# Shaping a nanobody against a DUF2946 protein

The target was a DUF2946 domain-containing protein from Aquaspirillaceae.

Target sequence: MDDSVRAAMAKWPNVPDVFGWLRLDGRGQWWIQDERLSHPAMIEFIQRNYAQDRQGRAFFQNGPQRVFVQCDVSPYVVRYQHGDWRLHDGEAVFWIGGVFLTAEGMLLLDVNRGKLAVVDDRDLTAVLALLHDQERRPLDDDNWVRWLDGTSTLFMTYRPPQPHLPVQLATLANLHEQFHLKVQPEPEAE

Starting nanobody, numbered sequentially along the chain: QLQLVESGGGLVQAGGSLRLSCTASGFAFLMGWFRQGPGKEREFVASISVLTGSTYYADSVKGRFTISRDNAKNTLYLQMNSLKSEDTAVYYCAASFLTYTDDAEDYDYWGKGTRVTVSS

Co-folded model of the target and the binder:
């Protein structure tokens, strides 16, 4: 925590939480209400002070104030470029422990032990190319339908010698529950 | 990157009123006014949180000055009433990524200032 943040908290200790202003979309882009933030220094400041509370609500700690984040999909977005995986905040992915695919074709990963990250849709074609059946045949319409029916298994191989991961059918709602996430944060009435 | 342009300064008689404006070219979490009188250090005047609309004033201007913001125009205002000769200063618009501060060193974006002279 920065010294300037500690000083501000001491001076303004009873600042209200803010909701409904800051949003993170499925491409890792930040929005203030209806306008996209494009200022790199401000985005870096937000991402450096990004956290989750015990209820799974994401927030930006701006001095004494928590600015809660509406996440369109998940608190994390991952890019896959040139064989490398990186989170939207620049963090490198050192481990993938789960692969989740929705019936609508959205791909999500459990990265760095407990961060649910959606694959940026711009990289989806490249990441789907990493999927294969038990016989190492690439994803196609036939093994997709059989996977949806539960009659075949799909895997993703992301970094040899790491083991290939089974692709799990999921809904976004079930993933939010499983990862204890409240992606549309609201003030608690207590 | 963030540009701030003040306007509205001028000469006014004591007891009079003046409205300063500041147009911003981008978003900030906090906007405020500072002033620097002759031979004095720059001092905090007022600030407004963009997210909450919360306002803060230096004791010397409470009850006389009102800070406000037009979200649609991205424009900050300072309504100065009951002006005193002690209010004579160059007034600076400033912006910060922090939501709460009255310390000039926490503001990284500054306008060039607009002069206010209060005659007796």
């Amino acid at each position: 925590m920065d010294d300037s943040v500690r000083a501000a908290m001491a001076k303004w200790p009873n600042v209200p939480d803010v909701f409904g202003w800051l949003r993170l979309d499925g491409r890792g882009q930040w929005w203030i209400q209806d306008e996209r933030l494009s200022h790199p220094a401000m985005i870096e400041f937000i991402q450096r002070n990004y956290a989750q509370d015990r209820q799974g609500r994401a927030f930006f700690q701006n001095g004494p104030q928590r600015v809660f984040v509406q996440c369109d999909v998940s608190p994390y977005v991952v890019r896959y470029q040139h064989g490398d995986w990186r989170l939207h905040d620049g963090e490198a992915v050192f481990w993938i422990g789960g692969v989740f695919l929705t019936a609508e074709g959205m791909l999500l990963l459990d990265v760095n032990r407990g961060k649910l990250a959606v694959v940026d849709d711009r990289d989806l074609t490249a990441v789907l190319a990493l999927l294969h059946d038990q016989e190492r045949r690439p994803l196609d319409d036939d093994n997709w339908v059989r996977w949806l029916d539960g009659t075949s298994t799909l895997f993703m191989t992301y970094r040899p010698p790491q083991p290939h991961l089974p692709v799990q059918l999921a809904t976004l709602a079930n993933l939010h529950e499983q990862f204890h996430l409240k992606v549309q944060p609201e003030p608690e009435a207590e | 990157q963030l540009q701030l342009v003040e306007s509205g300064g001028g000469l006014v008689q004591a007891g009079g009123s003046l409205r300063l404006s500041c147009t911003a070219s981008g978003f900030a979490f906090l906007m405020g006014w500072f002033r620097q009188g002759p031979g004095k250090e720059r001092e905090f005047v007022a600030s407004i949180s963009v997210l909450t609309g919360s306002t803060y004033y230096a004791d010397s201007v409470k009850g006389r000055f009102t800070i406000s913001r037009d979200n649609a125009k991205n424009t900050l205002y300072l309504q100065m009433n009951s002006l005193k000769s002690e209010d004579t200063a160059v007034y600076y618009c400033a912006a910060s990524f922090l939501t709460y501060t009255d310390d000039a060193e926490d503001y990284d974006y500054w306008g060039k200032g607009t002069r206010v002279t209060v005659s007796s």

Every structure and every effect on binding described here was computed, not measured.

## Around the target's W12 and M42

The first candidate made the binder substitutions T52->V/Y56->F/D102->A. T52 had grazed the target's V18 and Q65, Y56 had rested on its W12, and D102 had formed a salt bridge with its K11. The result was a large predicted loss, with no reliable binding pose. Removing the charge pair or the tyrosine hydroxyl may have been responsible.

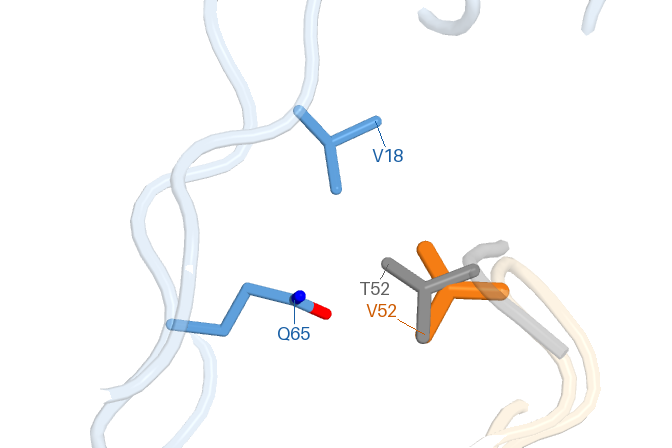
T52->V is shown with the old side chain in gray, the new one in orange, and target residues V18 and Q65 in blue. In every panel, a dashed line is a polar contact in that particular model; the discussion ignores those that don't recur across predictions.

Next came A28->S/Y100->V. A28 had only brushed target M42, whereas Y100 had nestled among target W12, V15, P64 and Q65. This candidate ranked far worse than the template, the best design so far, and could not be placed with confidence. Valine was probably too short to cover the surface that the aromatic ring had spanned.

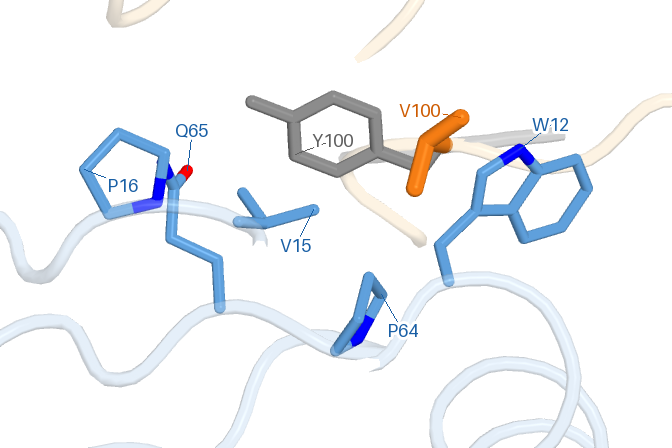
Y100->V is shown among target W12, V15, P16, P64 and Q65.

T52->I/F97->N changed the lightly engaged T52 along with F97, which had lain against target A41, M42 and F45 and hydrogen-bonded through its backbone to target N62. The pair was expected to hurt badly. No dependable complex emerged, plausibly because a polar amide was a poor match for that greasy patch.

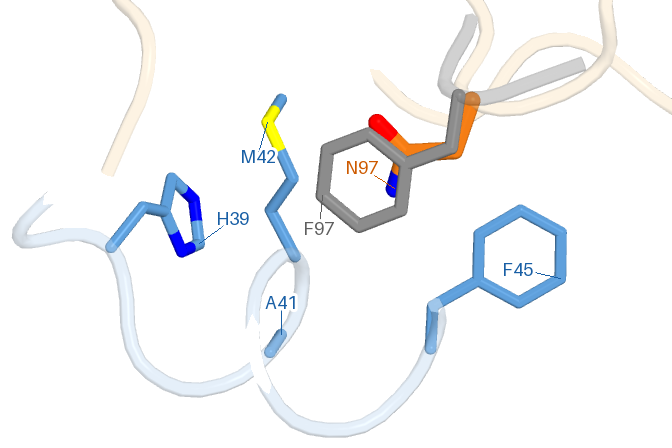
F97->N is overlaid on the template's pose beside target H39, A41, M42 and F45.

## The edges near target P16 and H39

In S54->D/Y107->F, neither original residue had a steady contact with the target. The candidate ranked better and became the template. D54 now just reached target P16, while F107 remained out of contact, so the structure offered little explanation for the gain.

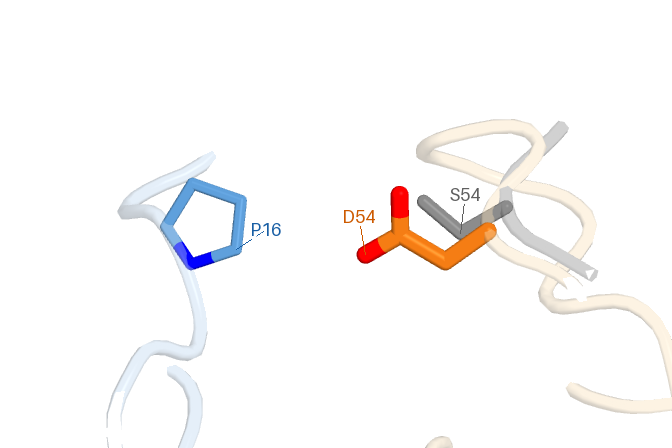
S54->D is shown near target P16.

T101->F/Y109->A replaced residues that, in this template, only skimmed target W12 and H39, respectively. It was predicted to be very harmful, and its pose was uncertain. The new ring may have crowded the interface, or Y109, which had hydrogen-bonded to target H39 in the starting design, may have mattered more than its light contact suggested.

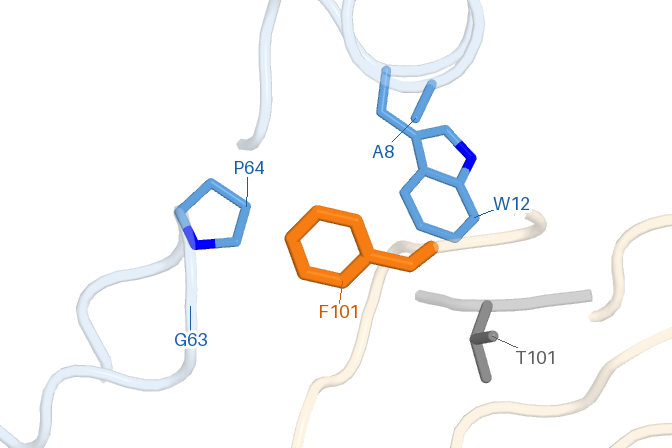
T101->F is shown with target A8, W12, G63 and P64.

## Along target F45, N62 and Q65

S49->N/F97->L paired a serine that lacked any stable target contact with the ring lying on target A41, M42 and F45. This was a predicted gain, and both substitutions were carried forward. N49 hydrogen-bonded to target Q65, while L97 held on to target M42, F45 and the backbone bond to N62. Binder F27 also picked up target W21. Leucine apparently preserved the hydrophobic fit that asparagine could not, although either substitution could have supplied the gain.

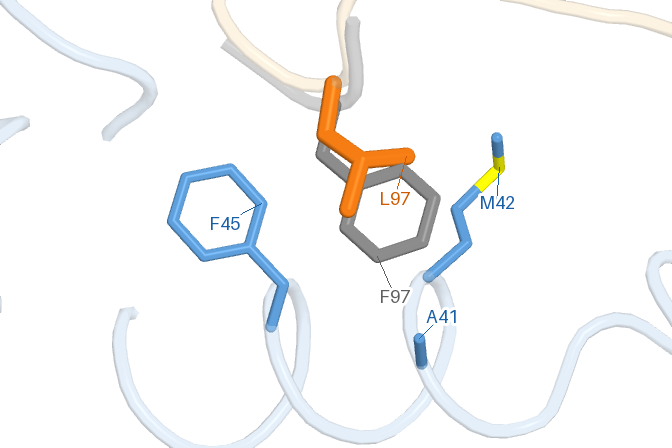
F97->L is shown against target A41, M42 and F45.

L97->G/L98->V/T101->Y altered both leucines that leaned on target F45, plus the threonine at the fringe of target W12. The candidate was expected to be a much weaker binder and had no trustworthy pose. Shrinking the leucines likely stripped away hydrophobic contact, though a looser backbone or the bulky tyrosine could also have contributed.

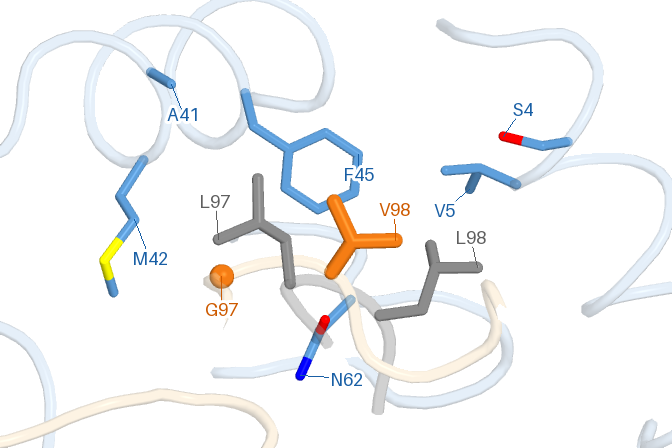
L97->G/L98->V is shown with target S4, V5, A41, M42, F45 and N62.

Before T52->Q/T99->S, T52 had sat against target P16, and T99 had pressed on target N62 and Q65 while hydrogen-bonding to the former. The candidate ranked worse. Yet Q52 added contact with target V18, S99 hydrogen-bonded to both target N62 and Q65, and binder L98 reached target V5. These contacts did not explain the loss, a reminder that extra interactions need not improve a design.

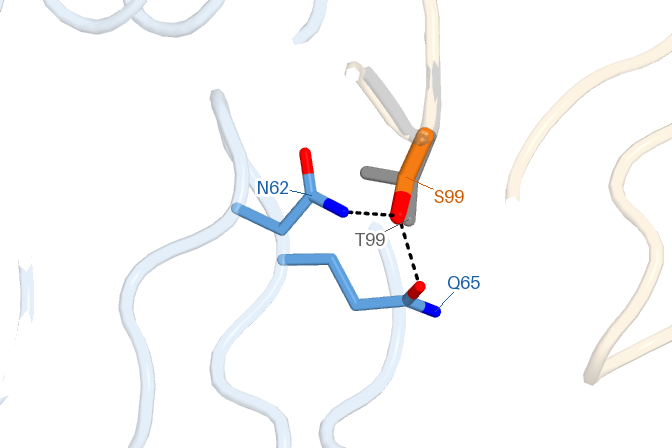
T99->S is shown beside target N62 and Q65.

D54->R/L97->F/T99->G changed the aspartate near target P16, the leucine on target M42 and F45, and the threonine on target N62 and Q65. A predicted loss followed. R54 made only glancing contacts, F97 regained target A41, and G99 kept just the backbone bond. Binder L98 moved from target F45 to V5 and A8, and binder F27 left target W21. Losing the threonine side chain, together with this rearrangement, probably loosened the fit.

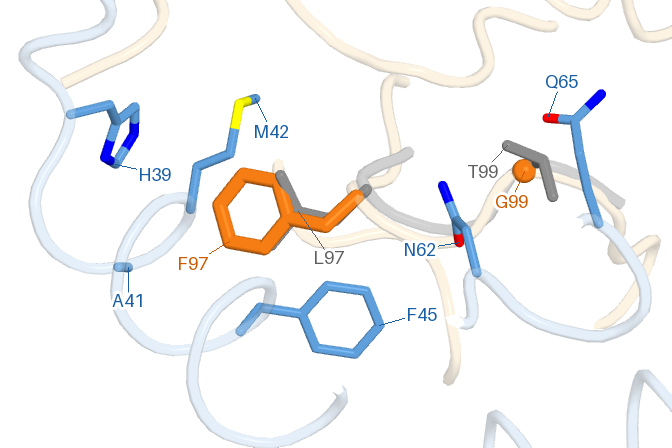
L97->F/T99->G is shown with target H39, A41, M42, F45, N62 and Q65.

## The surfaces around target W21 and F60

L51->V/D102->Y came next. L51 had fitted against target V18, W21 and V67, with a backbone hydrogen bond to that tryptophan, while D102 had paired with target K11 and touched target W12. The substitutions were predicted to be severely harmful, leaving no convincing pose. Valine had less reach and tyrosine had no negative charge to offer the lysine, and either might explain the result.

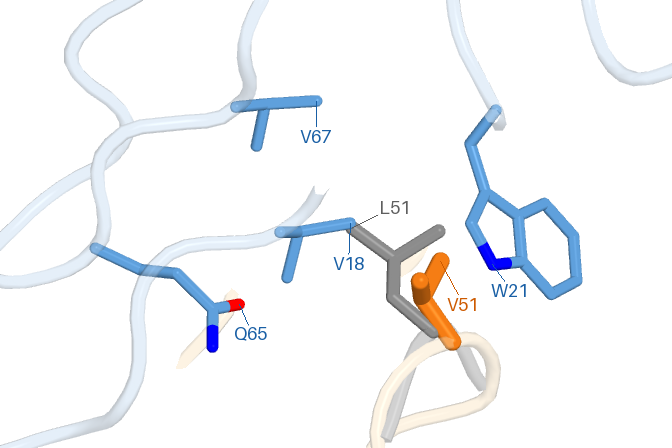
L51->V is overlaid on the template's pose among target V18, W21, Q65 and V67.

L51->Y/Y56->M exchanged the same leucine, along with the tyrosine resting on target W12. It ranked far worse, and the complex was too uncertain to interpret. With both smaller and larger replacements faring poorly, position 51 may have needed leucine's particular shape, although neither was tested alone.

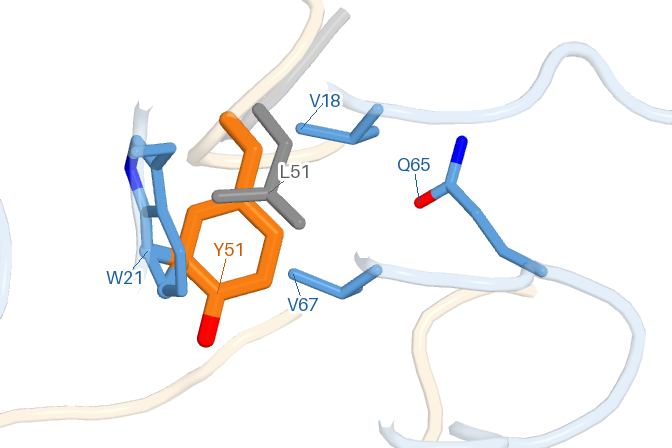
L51->Y is shown among target V18, W21, Q65 and V67.

In F29->N/N49->R/D54->E, the outgoing F29 had covered target M42 and F60, N49 had bonded to target Q65, and D54 had grazed target P16. The outcome was a steep predicted loss without a settled pose. A small polar residue probably served the nonpolar surface poorly, and arginine may have been too long to reproduce the asparagine's hydrogen bond.

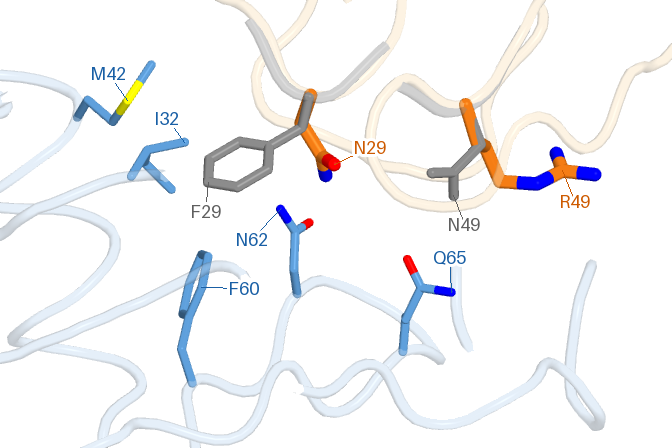
F29->N/N49->R is overlaid on the template's pose with target I32, M42, F60, N62 and Q65.

## The binder loops facing target P16 and F45

T52->W/L97->M/L98->S replaced the threonine on target P16 and the neighboring leucines on target F45. This combination was expected to hurt greatly. No reliable arrangement was found, perhaps because tryptophan was too bulky or because serine could not replace a hydrophobic contact.

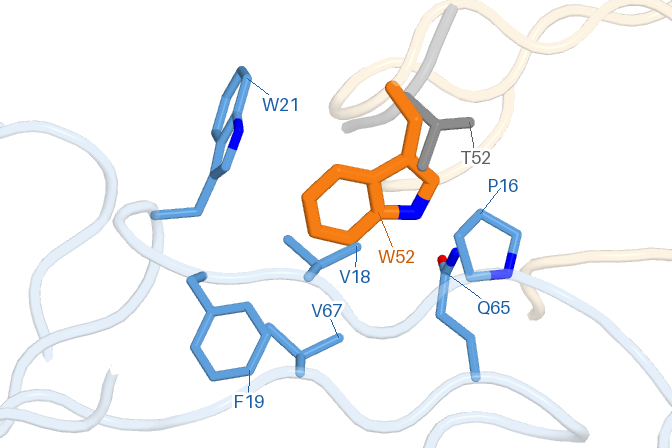
T52->W is overlaid on the template's pose near target P16, V18, F19, W21, Q65 and V67.

F29->Y/T99->L/Y100->M involved the phenylalanine on target M42 and F60, the threonine bonded to target N62, and the tyrosine beside target W12 and V15. The candidate was expected to be a far weaker binder, and its placement was unresolved. Possible causes included a buried hydroxyl at 29, a missing hydroxyl at 99 and the loss of a flat ring at 100.

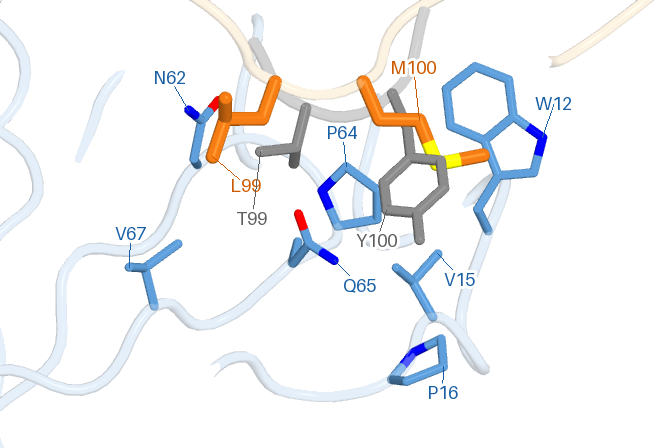
T99->L/Y100->M is shown with target W12, V15, P16, N62, P64, Q65 and V67.

L97->F/L98->Q returned to the leucines that together covered target M42 and F45. It ranked far worse. F97 kept the contacts that L97 had made, but Q98 lost target F45 and merely brushed target S4 and N62. Since earlier templates had accommodated F97, the polar glutamine was the likelier source of so large a drop.

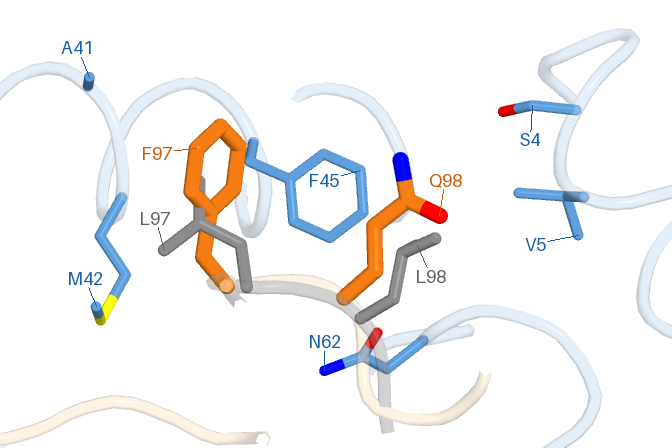
L97->F/L98->Q is shown with target S4, V5, A41, M42, F45 and N62.

In L30->G/T52->V/A104->E, only T52 had held a steady contact, against target P16. The candidate was a predicted gain and became the template. V52 stayed on that proline, and G30 and E104 made no stable target contact. Binder T99 traded its bond to the backbone of target N62 for one to the side chain and stopped pressing on target Q65, while binder D102 left target W12. Valine, shaped like threonine but nonpolar, may have suited the proline ring, though its effect was not isolated. Its presence here suggested that the first candidate had suffered mainly from Y56->F or D102->A.

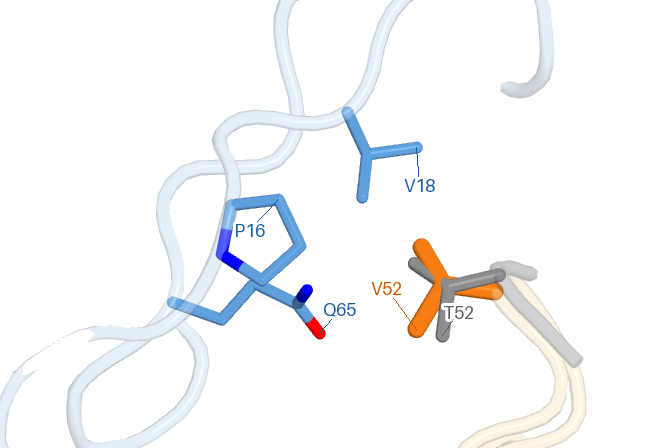
T52->V is shown beside target P16, V18 and Q65.

## The whole interface

The best design carried L30->G/S49->N/T52->V/S54->D/F97->L/A104->E/Y107->F. It ranked far better than the starting nanobody, and its interface was predicted with confidence.

Final sequence: QLQLVESGGGLVQAGGSLRLSCTASGFAFGMGWFRQGPGKEREFVASINVLVGDTYYADSVKGRFTISRDNAKNTLYLQMNSLKSEDTAVYYCAASLLTYTDDEEDFDYWGKGTRVTVSS

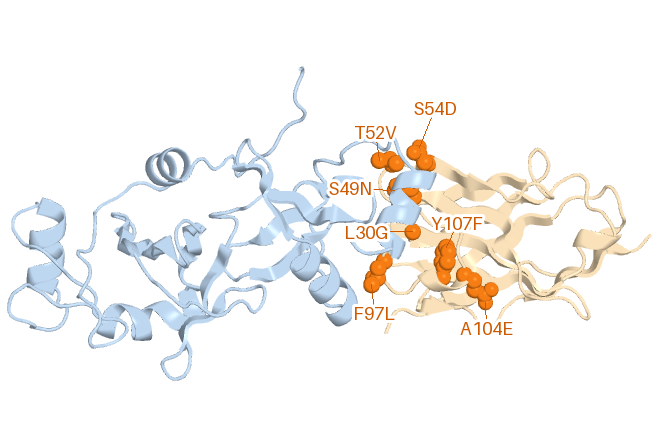
The final complex is shown with the target in pale blue, the binder in pale orange and the substituted side chains as orange spheres.

The predictions favored a broad hydrophobic surface on the binder. F27 and F29 supplied aromatic rings for target I32 and M42, L51 fitted target V18, W21 and V67, and Y56 and Y100 met target W12. The patch around target F45 took leucine or phenylalanine at binder position 97 and leucine at 98, while a compact residue at 52 suited target P16.

The favored polar contacts joined binder N49 to target Q65, binder T99 to target N62 and Q65, binder Y109 to target H39, and the binder's acidic D102 to target K11.

Because substitutions always came in groups, rules for single positions remained inferences. Within that limit, the predictions argued against small or polar side chains at binder positions 29, 97 and 98, resizing L51, replacing T99 or the contacting tyrosines, putting a bulky ring at 101, and removing the charge at 102.